The target is a short-chain alcohol dehydrogenase from Pseudomonadota: MKVLVIGASRGIGLEFARQYLAEGAQVIATARDDEGLQRLKGLGAKALRLDVAQPASISGLAWLLDGEEIDIALYVAGVFPHGDALAPPTREAFDHAMHTNVLGAMQAIPQVAPLVEAVRGGGGRFAFISSAMAKIDGVDSSRGWVYRASKAALNMVVASAQHDYPKAILVALSPGWVQTDMGGPGAPLTTAQSVTAMRATLAGLKPEHKGAFLDHDGRRFGAW

The starting design is a 93-residue minibinder: ELEEKLKKVIKEKGGTIDNERQKDFAIELLKILESDDIEKGMDDLYDKYMSGFPSLKVAFKSYGVVIKDAESEEEKIEIAANLFLFVKKKLKN

Structure prediction before any mutation:
Amino acid sequence: MKVLVIGASRGIGLEFARQYLAEGAQVIATARDDEGLQRLKGLGAKALRLDVAQPASISGLAWLLDGEEIDIALYVAGVFPHGDALAPPTREAFDHAMHTNVLGAMQAIPQVAPLVEAVRGGGGRFAFISSAMAKIDGVDSSRGWVYRASKAALNMVVASAQHDYPKAILVALSPGWVQTDMGGPGAPLTTAQSVTAMRATLAGLKPEHKGAFLDHDGRRFGAW
Amino acid sequence: ELEEKLKKVIKEKGGTIDNERQKDFAIELLKILESDDIEKGMDDLYDKYMSGFPSLKVAFKSYGVVIKDAESEEEKIEIAANLFLFVKKKLKN
């Protein structure tokens, strides 16, 4: 089994790489800096330098992955600009979040999704780490509203792009509330617990899940 | 000068320009980086060199968008190097 992890220098991405390697998968994983690359190499992954915020960097994926069949691809990269509806974000904070959380995924899809579709036996899976904060139904706060908007946009990207890659299963996947820099030490899930659950969810995907928005435990989010 | 910058970036990525067809492709790609109509230039480049590979037509259009959007010459050169390396093995003579 071959796994691609885009955004694997720390947190959820690094844990995906660790757990898939522990199961004997071949892991190709990206980091933007030397420390991240060394961490990935130390785990036994094929480490690739990539900055998802830089279109020129992403344009190298097709070359670096040429000839690969990717059973599972993961877009994990994301940023969380602070703020709420009491004051607008700066253009810079908005653009950075949209570029990292949305545009980077849009640029990765045409380079990676064909390799996911090429997997024998009816194609592979391409998951995009989203958030329960993307959900419109039940929203009770504007805290992180740039992030919320960006993850809702990512869900639309996944749902719509699925139609151009019908042999693959593309999903938006919420990790739950996780003990990371973003989620804080009081979050109910460890990174390991979240990734274990998400890997099980990815293994169990069926054609009915194409384009879906799922929680870490496989539960389908409602209408919005 | 752009040609030498492209060769340097290709070498840094572990590649080389190995034959005349590869060199011609690289030179034409560099002209496209400076052109007024990058989308047409990329379509023409695909038609000339890659028409035997229909799946690459969409890729060439995608690279054209990324080149047009690039903020610097250095970014355009990196994108060009990535495209060259992606299709290098198909540039034979």
């Amino acid at each position: 089994m071959k796994v691609l992890v885009i955004g694997a220098s720390r947190g959820i991405g690094l844990e995906f790489a660790r757990q898939y390697l522990a199961e004997g998968a071949q892991v190709i994983a990206t980091a933007r800096d030397d420390e991240g690359l060394q961490r990935l190499k130390g785990l036994g992954a094929k480490a690739l330098r990539l900055d998802v915020a830089q279109p020129a960097s992403i344009s190298g994926l097709a070359w670096l992955l040429d000839g690969e069949e990717i059973d599972i691809a993961l877009y994990v990269a994301g940023v969380f600009p602070h703020g709420d509806a009491l004051a607008p974000p700066t253009r810079e904070a908005f653009d950075h979040a949209m570029h990292t959380n949305v545009l980077g995924a849009m640029q990765a899809i045409p380079q990676v999704a064909p390799l996911v579709e090429a997997v024998r036996g009816g194609g592979g899976r391409f998951a995009f780490i989203s958030s329960a904060m993307a959900k419109i139904d039940g929203v009770d706060s504007s805290r992180g509203w740039v992030y919320r908007a960006s993850k809702a946009a990512l869900n639309m990207v996944v749902a719509s792009a699925q139609h151009d890659y019908p042999k693959a299963i593309l999903v938006a996947l919420s990790p739950g509330w996780v003990q990371t820099d973003m989620g804080g030490p009081g979050a109910p899930l460890t990174t390991a617990q979240s990734v274990t659950a998400m890997r099980a969810t990815l293994a169990g995907l069926k054609p009915e899940h194409k384009g879906a928005f799922l929680d870490h435990d496989g539960r389908r989010f409602g209408a919005w | 000068e752009l040609e030498e910058k492209l060769k340097k970036v290709i070498k840094e990525k572990g590649g080389t320009i190995d034959n005349e067809r590869q060199k011609d492709f690289a030179i034409e790609l560099l002209k496209i980086l400076e052109s007024d109509d990058i989308e047409k230039g990329m379509d023409d480049l695909y038609d000339k060199y890659m028409s035997g590979f229909p799946s690459l037509k969409v890729a060439f259009k995608s690279y054209g968008v990324v080149i047009k959007d690039a903020e610097s010459e250095e970014e355009k050169i990196e994108i060009a190097a990535n495209l060259f390396l992606f299709v290098k093995k198909k540039l034979k003579n």

The site is a mostly helical patch around the target's Trp63, whose indole ring meets binder Lys13, Leu85 and Phe86. Nearby, binder Tyr63 and Asn82 hydrogen-bond to target Ser59. None of these binders has been made or tested, so all structures and outcomes are computed predictions.

## Positions 61 and 85

What happens when binder Lys61 goes to Leu and Leu85 to Ile? Predicted binding is far weaker. Lys61 has no steady partner, while Leu85 rests against target Trp63, and the edited binder cannot be placed reliably. Disturbed tryptophan packing is a possible cause, but this candidate cannot separate the edits. The starting design remains the current lead.

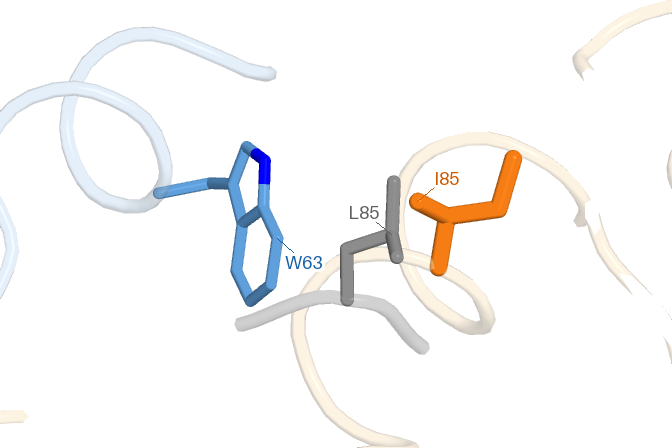
Leu85 to Ile beside target Trp63, with the old side chain gray, the new one orange and the target blue. These views use one predicted model apiece and draw its polar contacts as dashes; the discussion ignores those that don't recur across predictions.

## Positions 13 and 66

How does the binder respond to Lys13 to Phe with Val66 to Met? Predicted binding is about the same. Phe13 lies against target Trp63 as the lysine does, and Met66 touches target Ser59 instead of Pro55. The contacts seem to trade evenly, and neither edit is kept.

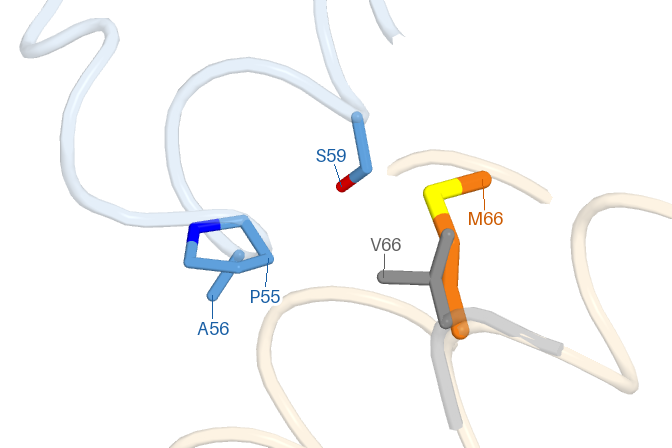
Val66 to Met near target Pro55, Ala56 and Ser59.

## Position 15

What does Gly15 to His do in a binder loop? It makes predicted binding stronger, and this candidate becomes the current lead. Glycine makes no lasting contact, whereas histidine reaches target Trp63, plausibly covering more of its ring. Elsewhere, binder Asn82 gains packing and a hydrogen bond with that tryptophan, Lys89 forms a salt bridge with target Asp66, and Glu75 leaves target Ala56.

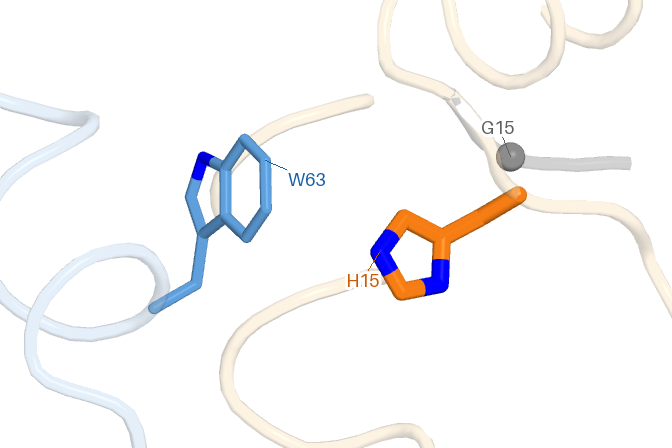
Gly15 to His beside target Trp63.

## Position 13

What if Lys13, in the binder's first helix, goes to Val? Much weaker predicted binding follows, and the edit is dropped. Lysine lies along target Trp63, but with valine no dependable binding arrangement emerges. Since phenylalanine keeps that contact, valine's short, branched shape is a likelier problem than the lost charge.

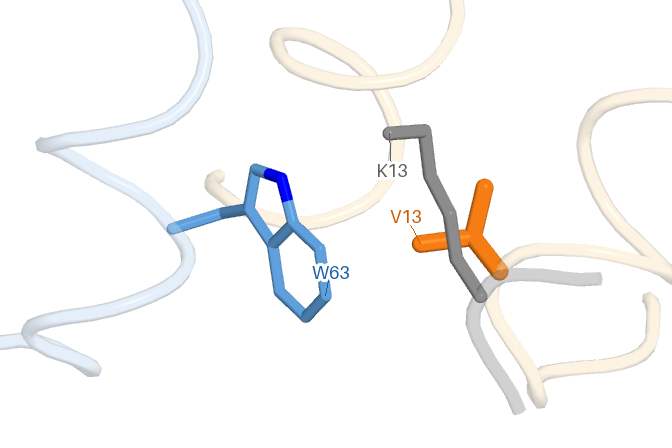
Lys13 to Val, overlaid on the earlier pose beside target Trp63.

## Positions 63 and 85

Where do binder Tyr63 to Phe and Leu85 to Ile take the design? Predicted binding becomes far weaker, so the current lead stands. Its Tyr63 hydrogen-bonds to target Gln111 and the Ser59 backbone, and phenylalanine lacks the hydroxyl for this. However, the candidate's placement is uncertain, and the edit beside target Trp63 could also be responsible.

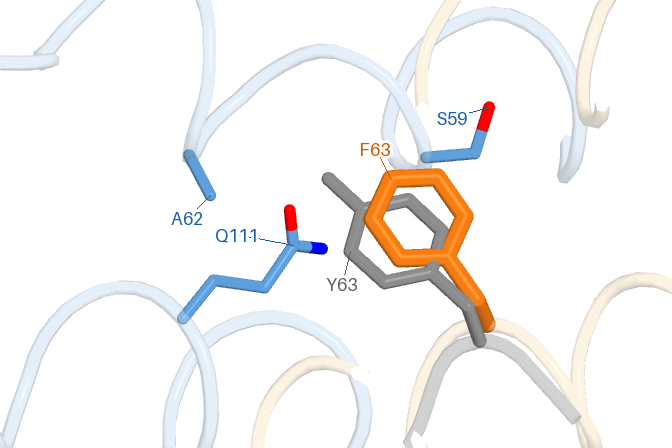
Tyr63 to Phe near target Ser59, Ala62 and Gln111.

## Positions 13 and 63

What comes of binder Lys13 to Ala with Tyr63 to Leu? The pair greatly weakens predicted binding and is discarded. No trustworthy complex is found. Alanine probably falls short of target Trp63, and leucine cannot reproduce tyrosine's hydrogen bonds to target Ser59 and Gln111, though each edit's share is unknown.

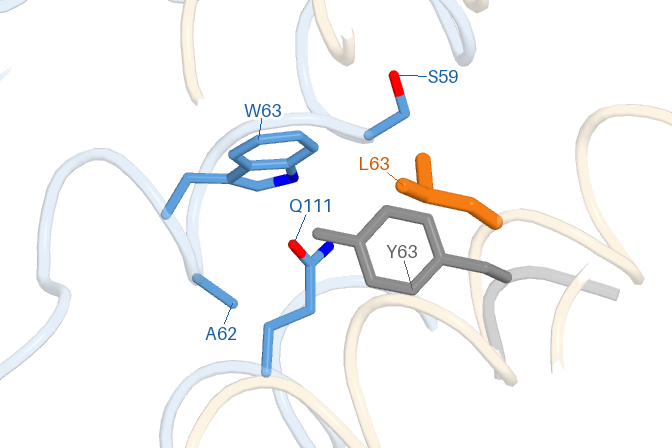
Tyr63 to Leu among target Ser59, Ala62, Trp63 and Gln111.

## Positions 55 and 82

How do binder Ser55 to Ile and Asn82 to Gln fare? Binding is predicted to be much weaker, and neither stays. Ser55 only grazes target Pro114, but Asn82 hydrogen-bonds to target Ser59, Trp63 and the Ala56 backbone. Glutamine carries the same amide one carbon farther out, which may spoil that geometry, although this candidate has two edits and no clear fit to inspect.

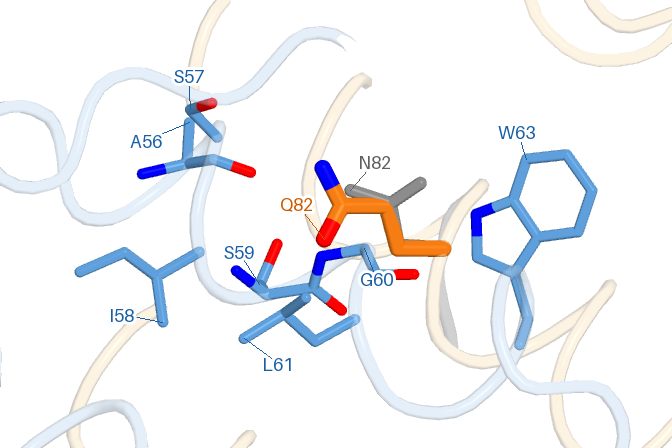
Asn82 to Gln, overlaid on the earlier pose near target Ala56, Ser59, Gly60 and Trp63.

## Positions 13 and 62

What follows from binder Lys13 to Ile and Ser62 to Asp? Predicted binding is far weaker than for the current lead, which stays. The original residues touch target Trp63 and Pro110 respectively, while the candidate has no settled position. Isoleucine branches near the backbone like valine, and aspartate brings charge toward a nonpolar proline, so either could be costly.

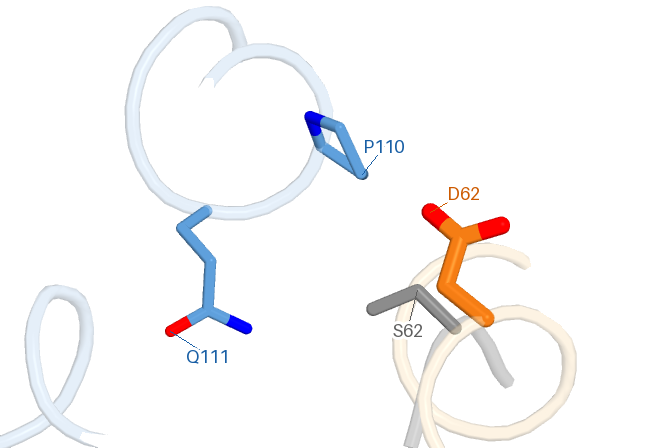
Ser62 to Asp, overlaid on the earlier pose near target Pro110 and Gln111.

## Positions 67 and 90

What is the effect of binder Ile67 to Leu with Lys90 to Arg? Predicted binding strengthens, and both edits join His15 in the current lead. Neither residue at 67 steadily touches the target, but Arg90, unlike the lysine, forms a salt bridge with target Asp66. Binder Phe86 also gains contact with Asp66, while Asn82 loses its contacts with target Trp63. Arginine's broad charged group suits a carboxylate and may explain the gain, though the edits come together.

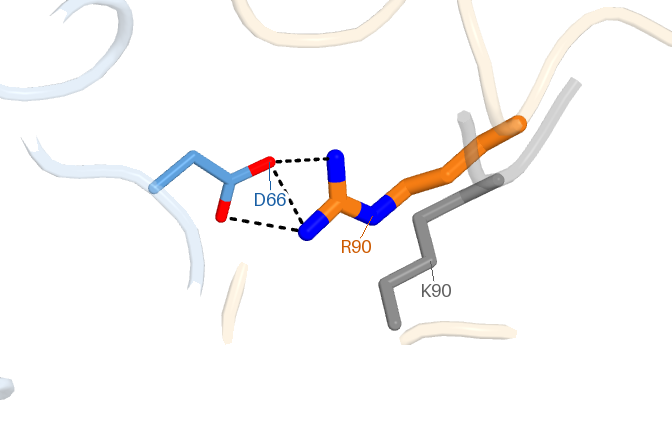
Lys90 to Arg beside target Asp66.

## Position 85

What does binder Leu85 to Ile do alone? It leaves predicted binding far weaker and is rejected. Leucine sits against target Trp63, whereas its isomer yields no reliable complex, suggesting that branching near the backbone suits this packing or helix poorly. This edit could account for both earlier losses that include it, so those say little about Leu61 or Phe63.

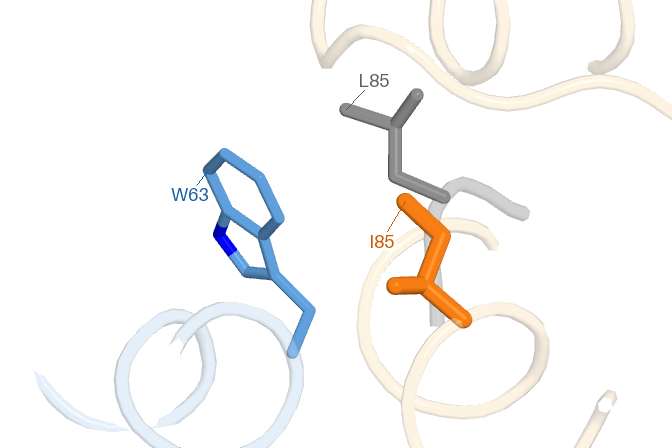
Leu85 to Ile next to target Trp63.

## Position 58

How about Val58 to Lys in the binder's fourth helix? Predicted binding is essentially unchanged. Neither side chain holds a steady contact with the target, which may be why the added charge matters little. The current lead keeps valine.

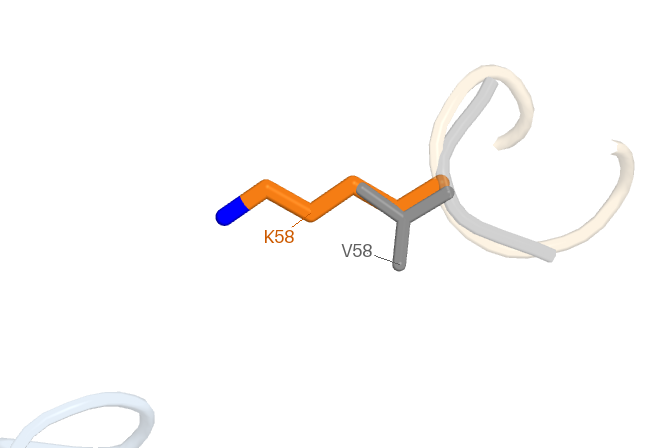
Val58 to Lys, with no target residue close enough to draw.

## Position 6

What happens with Leu6 to Phe in the binder's first helix? The candidate is about level in predicted binding, and leucine stays. Neither residue engages the target consistently, so the aromatic ring apparently adds nothing to the interface.

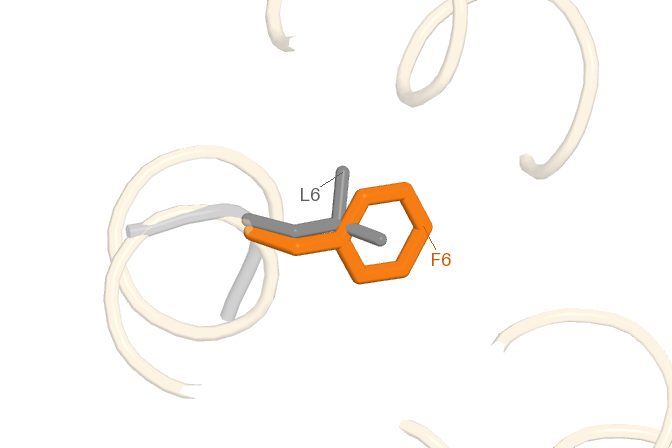
Leu6 to Phe, with no target residue in drawing range.

## Positions 13 and 78

What do binder Lys13 to Met and Glu78 to Phe bring? They give much weaker predicted binding and are set aside. Met13 still meets target Trp63, and Phe78 touches target Ala56 just as glutamate does. The contacts do not explain this loss.

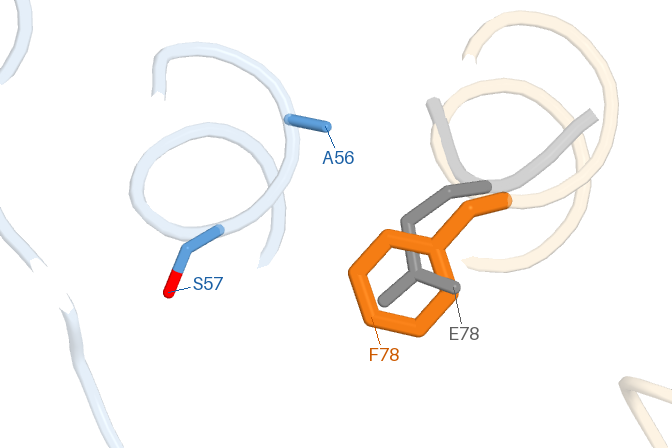
Glu78 to Phe near target Ala56 and Ser57.

## Positions 85 and 90

What if binder Leu85 goes to Tyr and Arg90 returns to Lys? Predicted binding weakens sharply, and the current lead is retained. The edits alter partners of target Trp63 and Asp66, and the resulting arrangement is unresolved. Tyrosine may fit poorly in leucine's space, and lysine may give up the salt bridge, but neither effect is isolated.

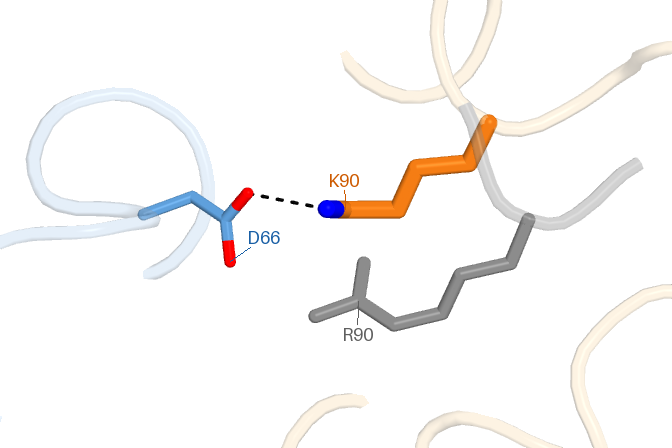
Arg90 to Lys beside target Asp66.

## Position 82

How does Asn82 to Val play out in the binder's fifth helix? Far weaker predicted binding results, so asparagine stays. In the current lead it hydrogen-bonds to target Ser59 and the Ala56 backbone and nestles against Ser59 and Gly60. Valine touches only Ala56, and the binder sits differently. Together with the glutamine candidate, this suggests that a short polar side chain helps position the binder.

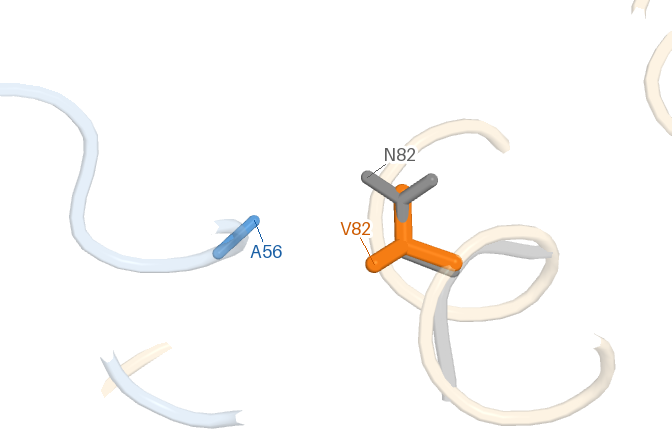
Asn82 to Val near target Ala56, with the old binder overlaid on the new pose.

## Positions 56 and 59

What results from binder Leu56 to Gln and Ala59 to Thr? Predicted binding is far stronger, and both edits enter the current lead. Position 56 has no steady partner before or after, but Thr59 hydrogen-bonds to the backbone of target Pro110, where alanine makes no lasting contact. Binder Val58 and Ser62 gain packing against target Tyr165 and Pro110, and binder Tyr63 gains a hydrogen bond to target Gln111, while Phe86 leaves target Asp66. The fourth helix appears better seated, though neither edit can be credited alone.

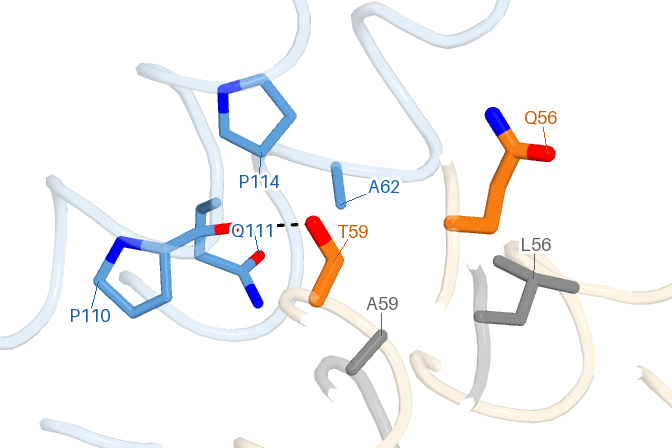
Ala59 to Thr and Leu56 to Gln near target Ala62, Pro110, Gln111 and Pro114.

## What the target asks of a binder

The best design carries Gly15 to His, Leu56 to Gln, Ala59 to Thr, Ile67 to Leu and Lys90 to Arg, and its predicted binding is far stronger than the starting design's: ELEEKLKKVIKEKGHTIDNERQKDFAIELLKILESDDIEKGMDDLYDKYMSGFPSQKVTFKSYGVVLKDAESEEEKIEIAANLFLFVKKRLKN

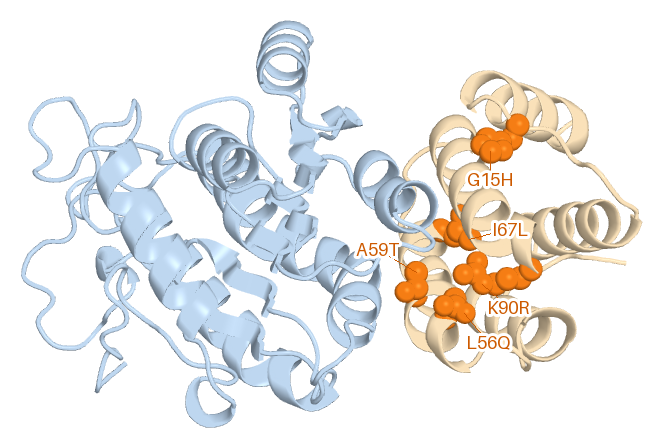
The final complex, with the target pale blue, the binder pale orange and side chains that differ from the start as orange spheres.

The predictions favor surrounding target Trp63 with binder His15, Leu85, Phe86 and a long side chain at 13. They also favor precisely placed polar groups: Asn82 bonding to target Ala56, Ser59 and Trp63, Tyr63 to target Ser59 and Gln111, Thr59 to the target's Pro110 backbone, and Arg90 to target Asp66. Of those four, only Asn82 is probed by a single edit. Binder Glu78 and Ile79 cover target Ala56, while Val58 and Ser62 extend the interface to target Tyr165 and Pro110.

The predictions most clearly disfavor valine at binder positions 13 and 82 and isoleucine at 85, all branched next to the backbone. Edits without steady target contact change little when tried alone, whereas beside the tryptophan even an isomer can greatly weaken predicted binding.